Mutating a nanobody against a Halocatena DUF192 protein

The target is a DUF192 domain-containing protein from Halocatena, possibly a single domain of it: MRIVHESGQVLARDVEVADRTSIFGQHPSVMGRRSIPEAYALAVRFDDQQPRTVRTPLVFMSLDVCWVCDGIVEAMTTLRPLVGHGSAVADTVLEFPAGTLDDNGVTTDDRIELRTPV

The starting nanobody, numbered sequentially along its chain, is: EVQLLESGGGLVQAGDSLRLSCAASGRTFDIAVMGWFRQAPGKEREFVAAIILSDGNTYYADSVKGRFTISRDNAKNTVYLQMNSLKPEDTAIYYCAAIKLLFNGDDDDVDYKVYWGQGTQVTVSS

All structures and binding changes here are computer predictions, not laboratory measurements.

Problem. In the nanobody's CDR3, Asp107 has no steady target contact and Val114 rests on target Val83. Does mutating aspartate 107 to isoleucine and valine 114 to methionine give the target a stronger partner?

Solution. No, a far weaker one is predicted, with no reliable placement. Methionine may be too long to sit against target Val83, though either mutation could be responsible. The starting design remains the incumbent, the best so far.

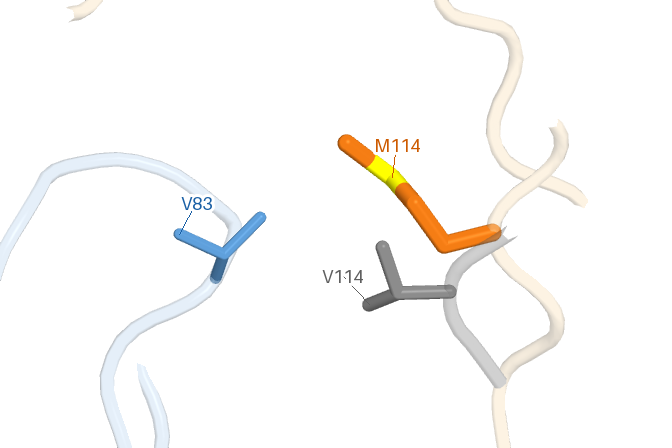
Valine 114 to methionine beside target Val83, with the old side chain gray, the new one orange and target residues blue. Dashes in these pictures mark polar contacts in a single prediction; a bond that most other predictions lack is treated as absent in the text.

Problem. Binder Tyr59, in CDR2, lies against target Gly32, Arg34 and Phe60, while binder Phe103, in CDR3, meets target Ile23. Tyrosine 59 to aspartate, phenylalanine 103 to leucine and aspartate 107 to serine: good idea or bad?

Solution. Bad idea; predicted binding drops sharply and the pose becomes uncertain. Losing two aromatic rings probably removes useful packing surface. The incumbent stays.

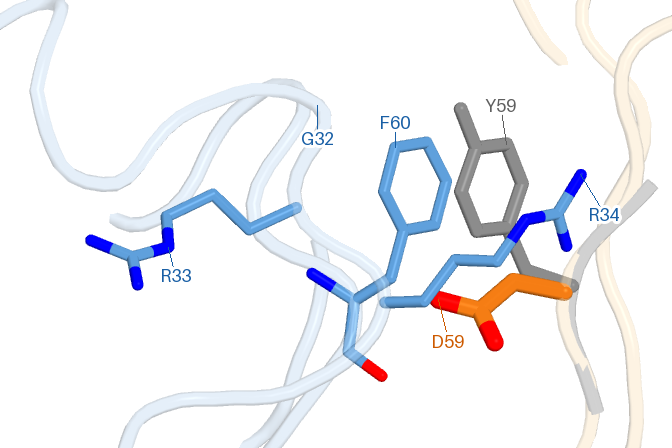
Tyrosine 59 to aspartate near target Gly32, Arg34 and Phe60.

Problem. Binder Ile52 (CDR2) touches target Phe60, and binder Val110 (CDR3) touches target Phe24. If we mutate isoleucine 52 to threonine and valine 110 to isoleucine, should we expect improvement?

Solution. Yes, improvement is expected, and this design becomes the incumbent. Both residues keep their partners, so the contacts do not explain the gain. Isoleucine's extra carbon may cover target Phe24 better.

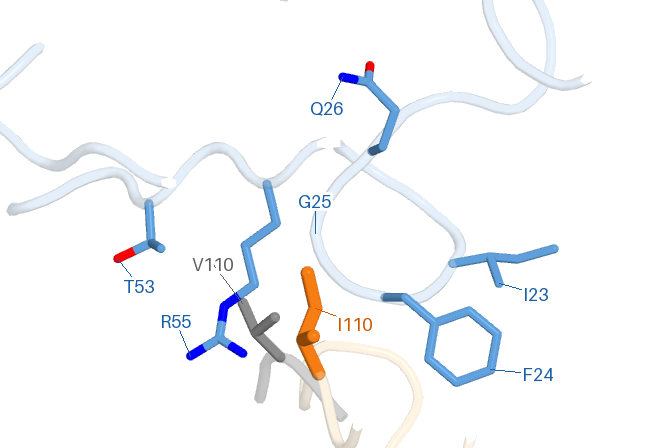
Valine 110 to isoleucine near target Ile23, Phe24 and Arg55.

Problem. Binder Tyr59 now leans on target Arg34 and Phe60, and binder Asp107 is still unengaged. With tyrosine 59 to methionine and aspartate 107 to methionine, is binding tighter or looser than the incumbent's?

Solution. Far looser, by prediction, with no dependable pose, so both are dropped. Methionine is hydrophobic but may be a poor substitute for a flat ring against arginine and phenylalanine.

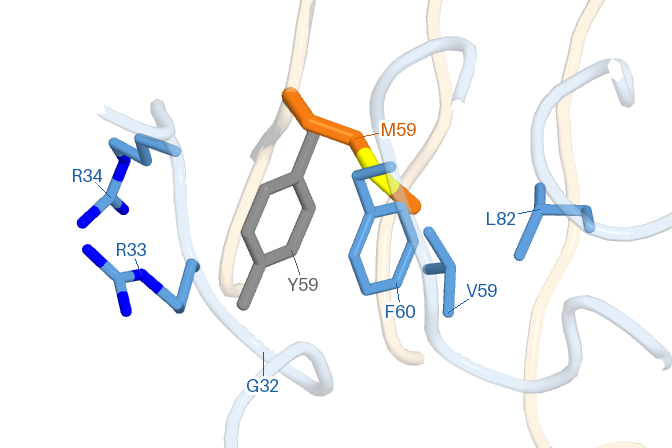
Tyrosine 59 to methionine near target Arg34 and Phe60.

Problem. Binder Thr58, in CDR2, makes a backbone hydrogen bond to target Arg34, and binder Phe103 now only grazes target Phe24. Is binding lost with threonine 58 to glutamate and phenylalanine 103 to tyrosine?

Solution. Yes, predicted binding declines steeply, and the complex is unresolved. The old contacts offer little explanation, since glutamate can make the same backbone bond. The incumbent holds.

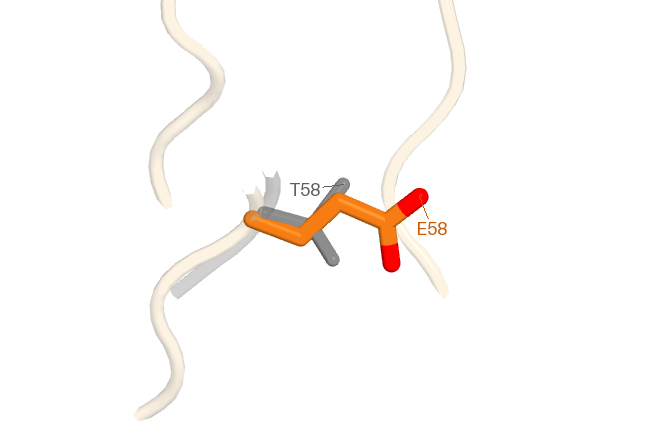
Threonine 58 to glutamate, with no target residue close enough to be drawn.

Problem. Binder Leu102 and Phe103 both brush target Phe24 from CDR3. What is the expected affinity change for leucine 102 to valine with phenylalanine 103 to threonine?

Solution. A large predicted decrease, without a trustworthy pose, so neither is kept. Such light contacts hardly account for it; perhaps Phe103 helps shape the binder's loop.

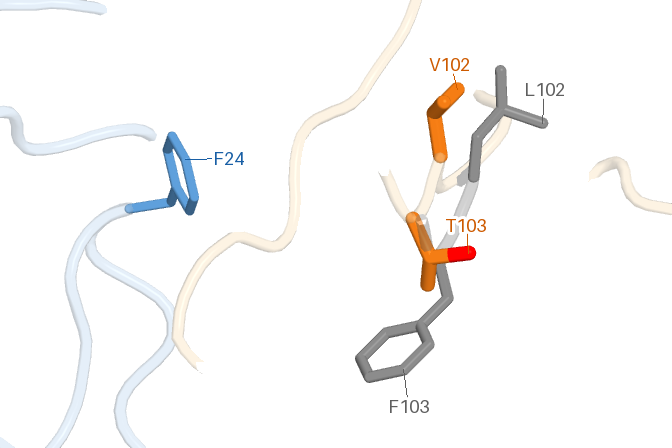
Leucine 102 to valine and phenylalanine 103 to threonine beside target Phe24.

Problem. Binder Ala50, in CDR2, sits against target Phe60, and binder Ile110 against target Phe24. Do alanine 50 to valine and isoleucine 110 to lysine make a stronger partner?

Solution. No, the modelled partner is much weaker and cannot be placed with confidence. Valine may crowd target Phe60, or lysine may bring unwelcome charge to a hydrophobic contact. Both are discarded.

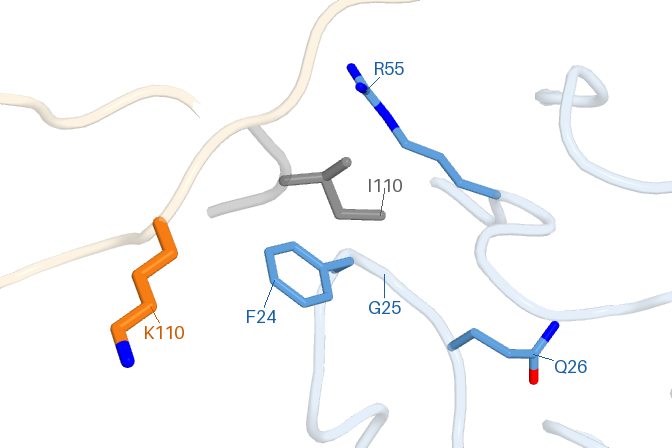
Isoleucine 110 to lysine near target Phe24 and Arg55.

Problem. Binder Thr58 bonds through its backbone to target Arg34, and binder Leu101, in CDR3, nestles against target Phe24 and Leu58. Are threonine 58 to proline and leucine 101 to histidine a good idea?

Solution. A bad one: computed binding falls far, leaving no clear pose. Proline restricts the backbone and lacks an amide hydrogen, while histidine is polar for such greasy neighbors; either could hurt. The incumbent stays.

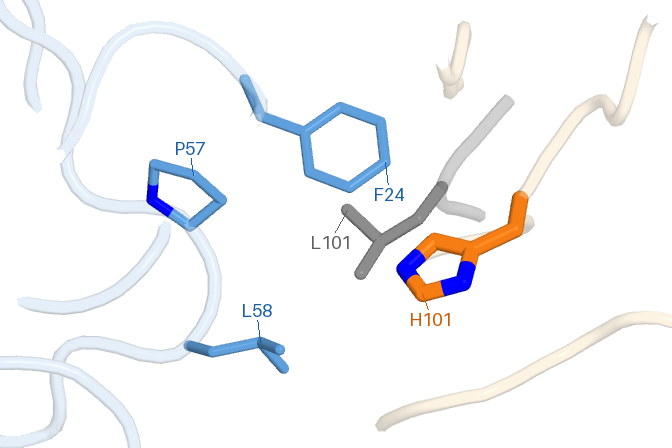
Leucine 101 to histidine near target Phe24, Pro57 and Leu58.

Problem. Binder Thr52, Ile99 (CDR3) and Ile110 contact target Phe60, Leu82 and Phe24, respectively. Should we expect improvement from threonine 52 to phenylalanine, isoleucine 99 to valine and isoleucine 110 to histidine?

Solution. No, expect a steep decline and an unsettled pose. Three contacts change together, and either new ring might fit poorly against its target phenylalanine. None is carried forward.

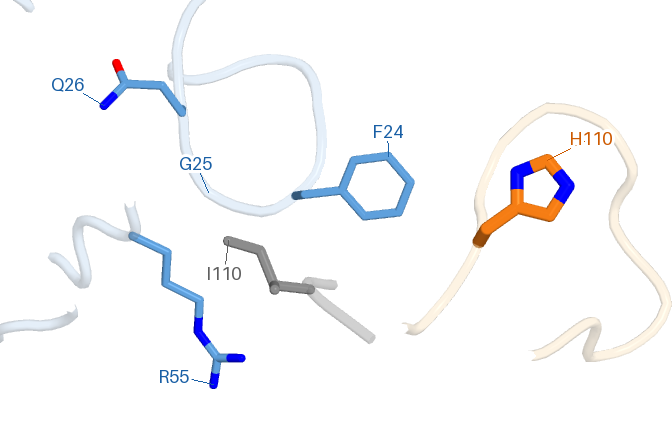
Isoleucine 110 to histidine near target Phe24 and Arg55.

Problem. Binder Thr52 meets target Phe60, whereas binder Asp108, in CDR3, has no lasting contact. Does the design with threonine 52 to tyrosine and aspartate 108 to tyrosine bind more tightly or more loosely?

Solution. Much more loosely in the prediction, with no credible placement, so it is set aside. A second setback involving a ring at binder position 52 suggests a poor fit there, though neither was tested alone.

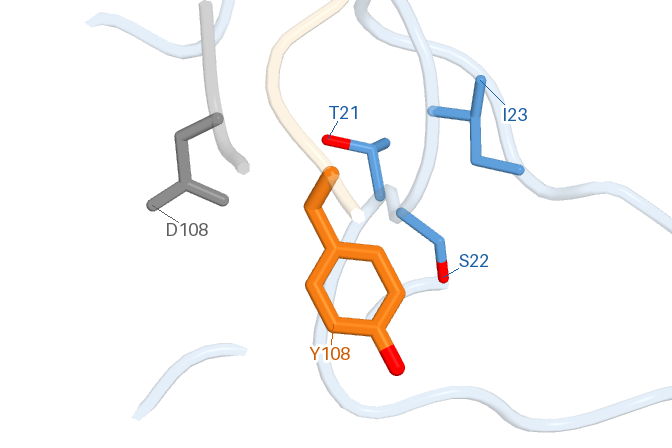
Aspartate 108 to tyrosine near target Thr21, Ser22 and Ile23.

Problem. Binder Phe29, in CDR1, has no steady contact, Thr58 has its backbone bond to target Arg34, and Leu102 skims target Phe24. Is binding lost with phenylalanine 29 to serine, threonine 58 to glutamate and leucine 102 to threonine?

Solution. No, a gain is predicted, making this the incumbent. Binder Glu58 keeps the backbone bond, while Ser29 and Thr102 have no steady partners. Binder Tyr112, in CDR3, now packs against target Leu58 and hydrogen-bonds to its backbone. Packing is lost from binder Val33 to target Leu82, Thr52 to target Phe60, and Leu101 to target Phe24.

The gain may come from this resettling, and no single mutation can claim it. Since Glu58 is tolerated here, suspicion for its earlier setback shifts toward its companion, phenylalanine 103 to tyrosine.

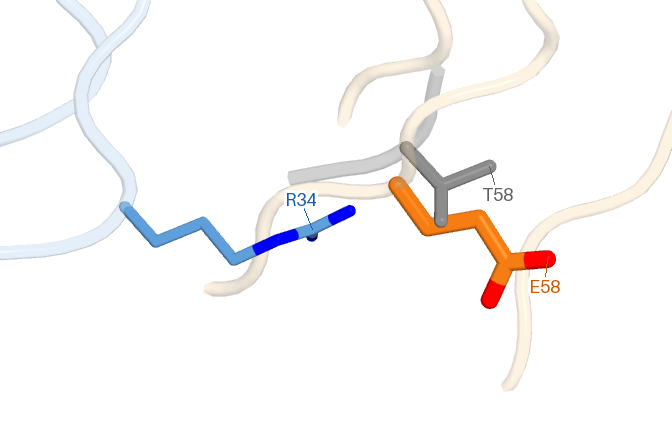
Threonine 58 to glutamate beside target Arg34.

Problem. Binder Thr52 now scarcely reaches target Phe60, and binder Leu101 rests on target Leu58. What affinity change is expected from threonine 52 to serine and leucine 101 to phenylalanine?

Solution. A large computed decrease, with the pose in doubt. Serine gives up only a faint contact, so the bulkier ring at 101 is the likelier cause. The incumbent stands.

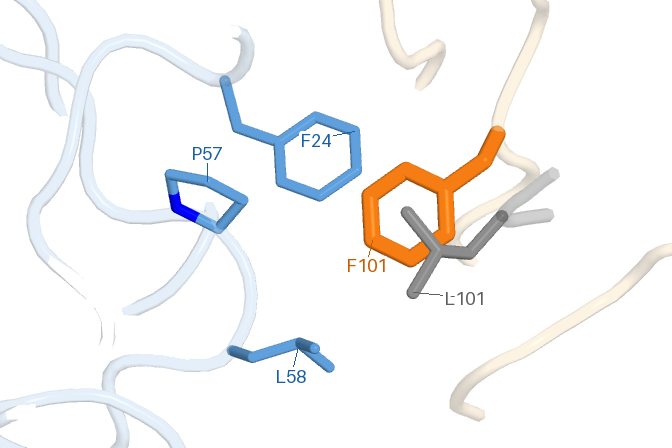
Leucine 101 to phenylalanine near target Phe24, Pro57 and Leu58.

Problem. Binder Val33, in CDR1, lies against target Phe60, and binder Asp107 remains free. Do valine 33 to tyrosine and aspartate 107 to asparagine give a stronger partner?

Solution. No, a far weaker one is predicted, with no stable placement, and both are rejected. Tyrosine may overfill valine's space. Yet every design replacing binder Asp107 has fared badly, so that residue could matter indirectly.

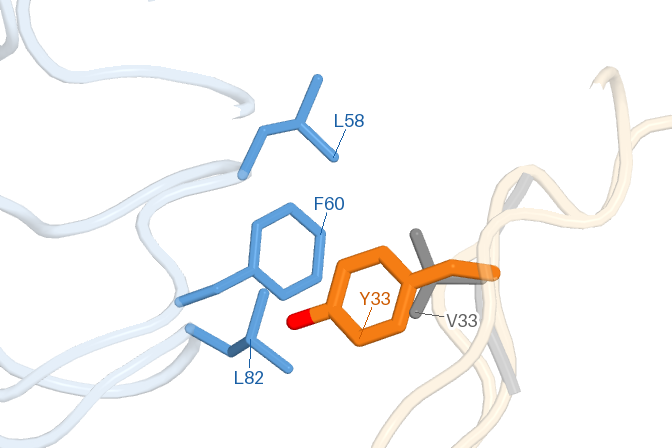
Valine 33 to tyrosine near target Leu58, Phe60 and Leu82.

Problem. Binder Ala50 touches target Phe60. Binder Tyr59 lies on target Arg34 and Phe60 and hydrogen-bonds to the backbone of target Gly32. Alanine 50 to valine with tyrosine 59 to histidine: good idea or bad?

Solution. Bad idea; modelled affinity plunges and the pose is unclear. Histidine probably cannot match tyrosine's reach, and valine may again crowd target Phe60. The incumbent is retained.

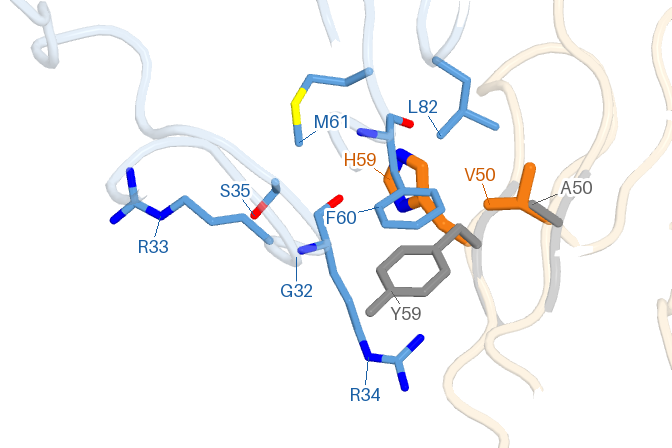
Tyrosine 59 to histidine and alanine 50 to valine near target Gly32, Arg34 and Phe60.

Problem. Binder Ile110 now meets target Ile23, and binder Val114 meets target Val83. Binder Tyr112 contacts target Phe24, Pro57 and Leu58, and hydrogen-bonds to the backbones of target Leu58 and Leu82. Should isoleucine 110 to methionine, tyrosine 112 to leucine and valine 114 to leucine improve the binder?

Solution. No, expect a severe decline and no reliable pose. Leucine has neither tyrosine's ring nor its hydroxyl, making position 112 the leading suspect. All three are dropped.

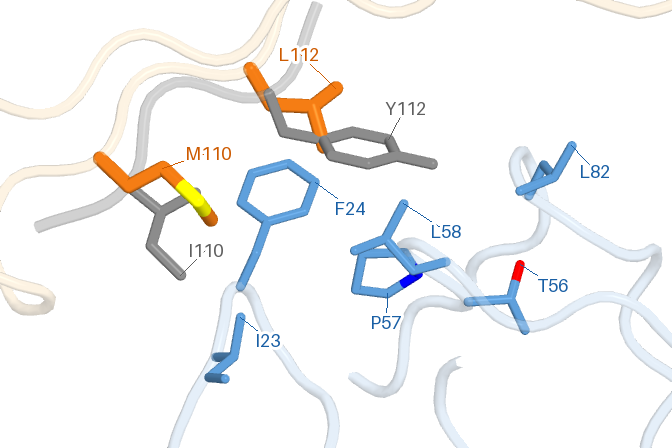
Tyrosine 112 to leucine and isoleucine 110 to methionine near target Ile23, Phe24, Pro57, Leu58 and Leu82.

Problem. Binder Ala32, in CDR1, has no steady contact, and binder Thr52 just brushes target Phe60. With alanine 32 to leucine and threonine 52 to lysine, is binding tighter or looser?

Solution. Tighter, as predicted, and this becomes the incumbent. Binder Leu32 grazes target Leu58, and Lys52 grazes target Phe60. Binder Asp111 gains a salt bridge to target Arg55, Val33 regains target Leu82, and Leu101 regains target Phe24. Meanwhile, binder Ile99 leaves target Leu82, and Leu101 and Tyr112 lose, respectively, their packing and hydrogen bond with target Leu58. With such light direct contacts, the benefit is probably indirect, perhaps through the new charge pair.

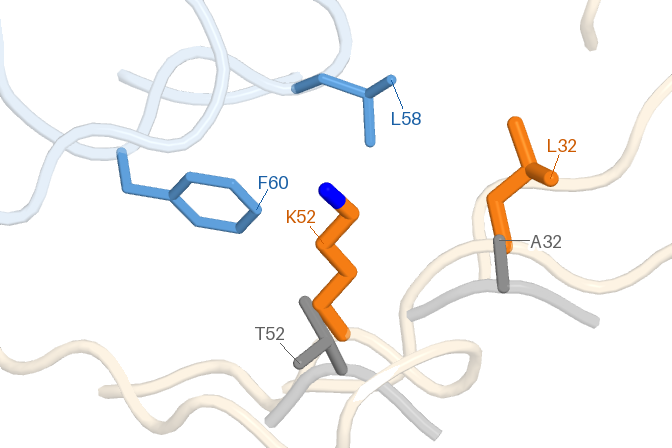
Threonine 52 to lysine and alanine 32 to leucine near target Leu58 and Phe60.

Problem. Binder Val33 sits against target Phe60 and Leu82, and binder Leu101 against target Phe24. Is binding lost with valine 33 to arginine and leucine 101 to tyrosine?

Solution. Yes, predicted binding falls heavily, with no convincing pose, so neither is kept. Both put larger, more polar side chains into hydrophobic contacts that seem to suit compact ones.

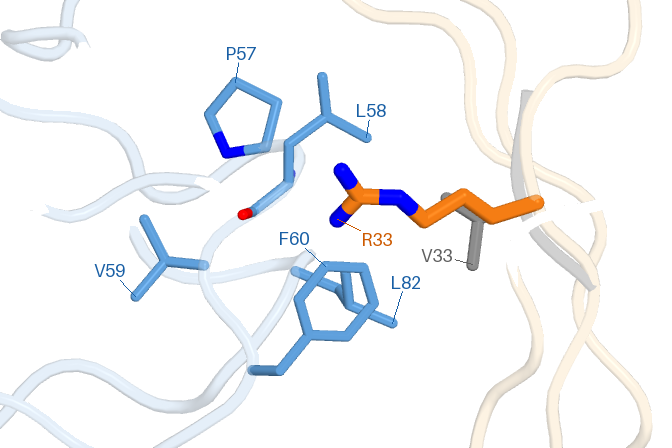
Valine 33 to arginine near target Leu58, Phe60 and Leu82.

The best design, predicted to bind far better than the start and with a confident interface, carries Ser29, Leu32, Lys52, Glu58, Thr102 and Ile110: EVQLLESGGGLVQAGDSLRLSCAASGRTSDILVMGWFRQAPGKEREFVAAIKLSDGNEYYADSVKGRFTISRDNAKNTVYLQMNSLKPEDTAIYYCAAIKLTFNGDDDDIDYKVYWGQGTQVTVSS

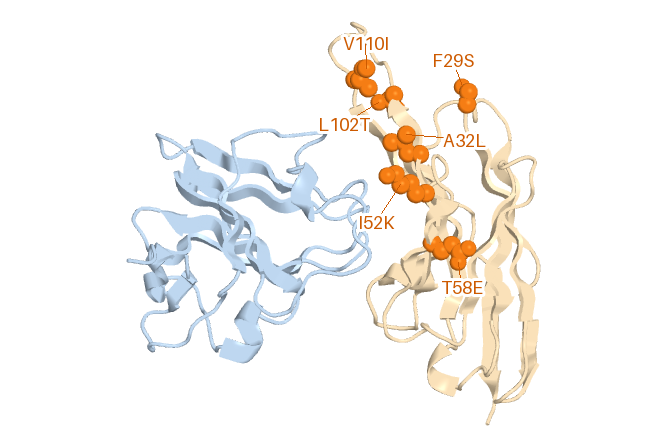
The final complex, with the target pale blue, the binder pale orange and side chains that differ from the start as orange spheres.

The predictions favor hydrophobic cover for this target's loops. Target Phe60 takes the small binder residues Val33 and Ala50, and target Phe24 takes the aliphatic Leu101 and Ile110. Target Pro81, Leu82 and Val83 are covered by binder Val33, Val114 and the framework aromatics Phe37, Phe47 and Trp116.

Two binder tyrosines appear central. Tyr59 spans target Gly32 to Arg34 and Phe60, with a hydrogen bond to the Gly32 backbone, and Tyr112 spans target Phe24, Arg55 and Pro57. Target arginines supply polar anchors: Arg55 pairs with the acidic binder Asp111, Arg34 hydrogen-bonds with binder Asn57 and, through a backbone bond, Glu58, and Arg80 makes a backbone bond with binder Arg45.

Because mutations always came in groups, the cautions are inferences. The predictions favor keeping both binder tyrosines, Phe103 and Asp107, and avoiding larger residues at binder positions 33, 50 and 114, rings at 52 and 101, proline at 58, and lysine or histidine at 110.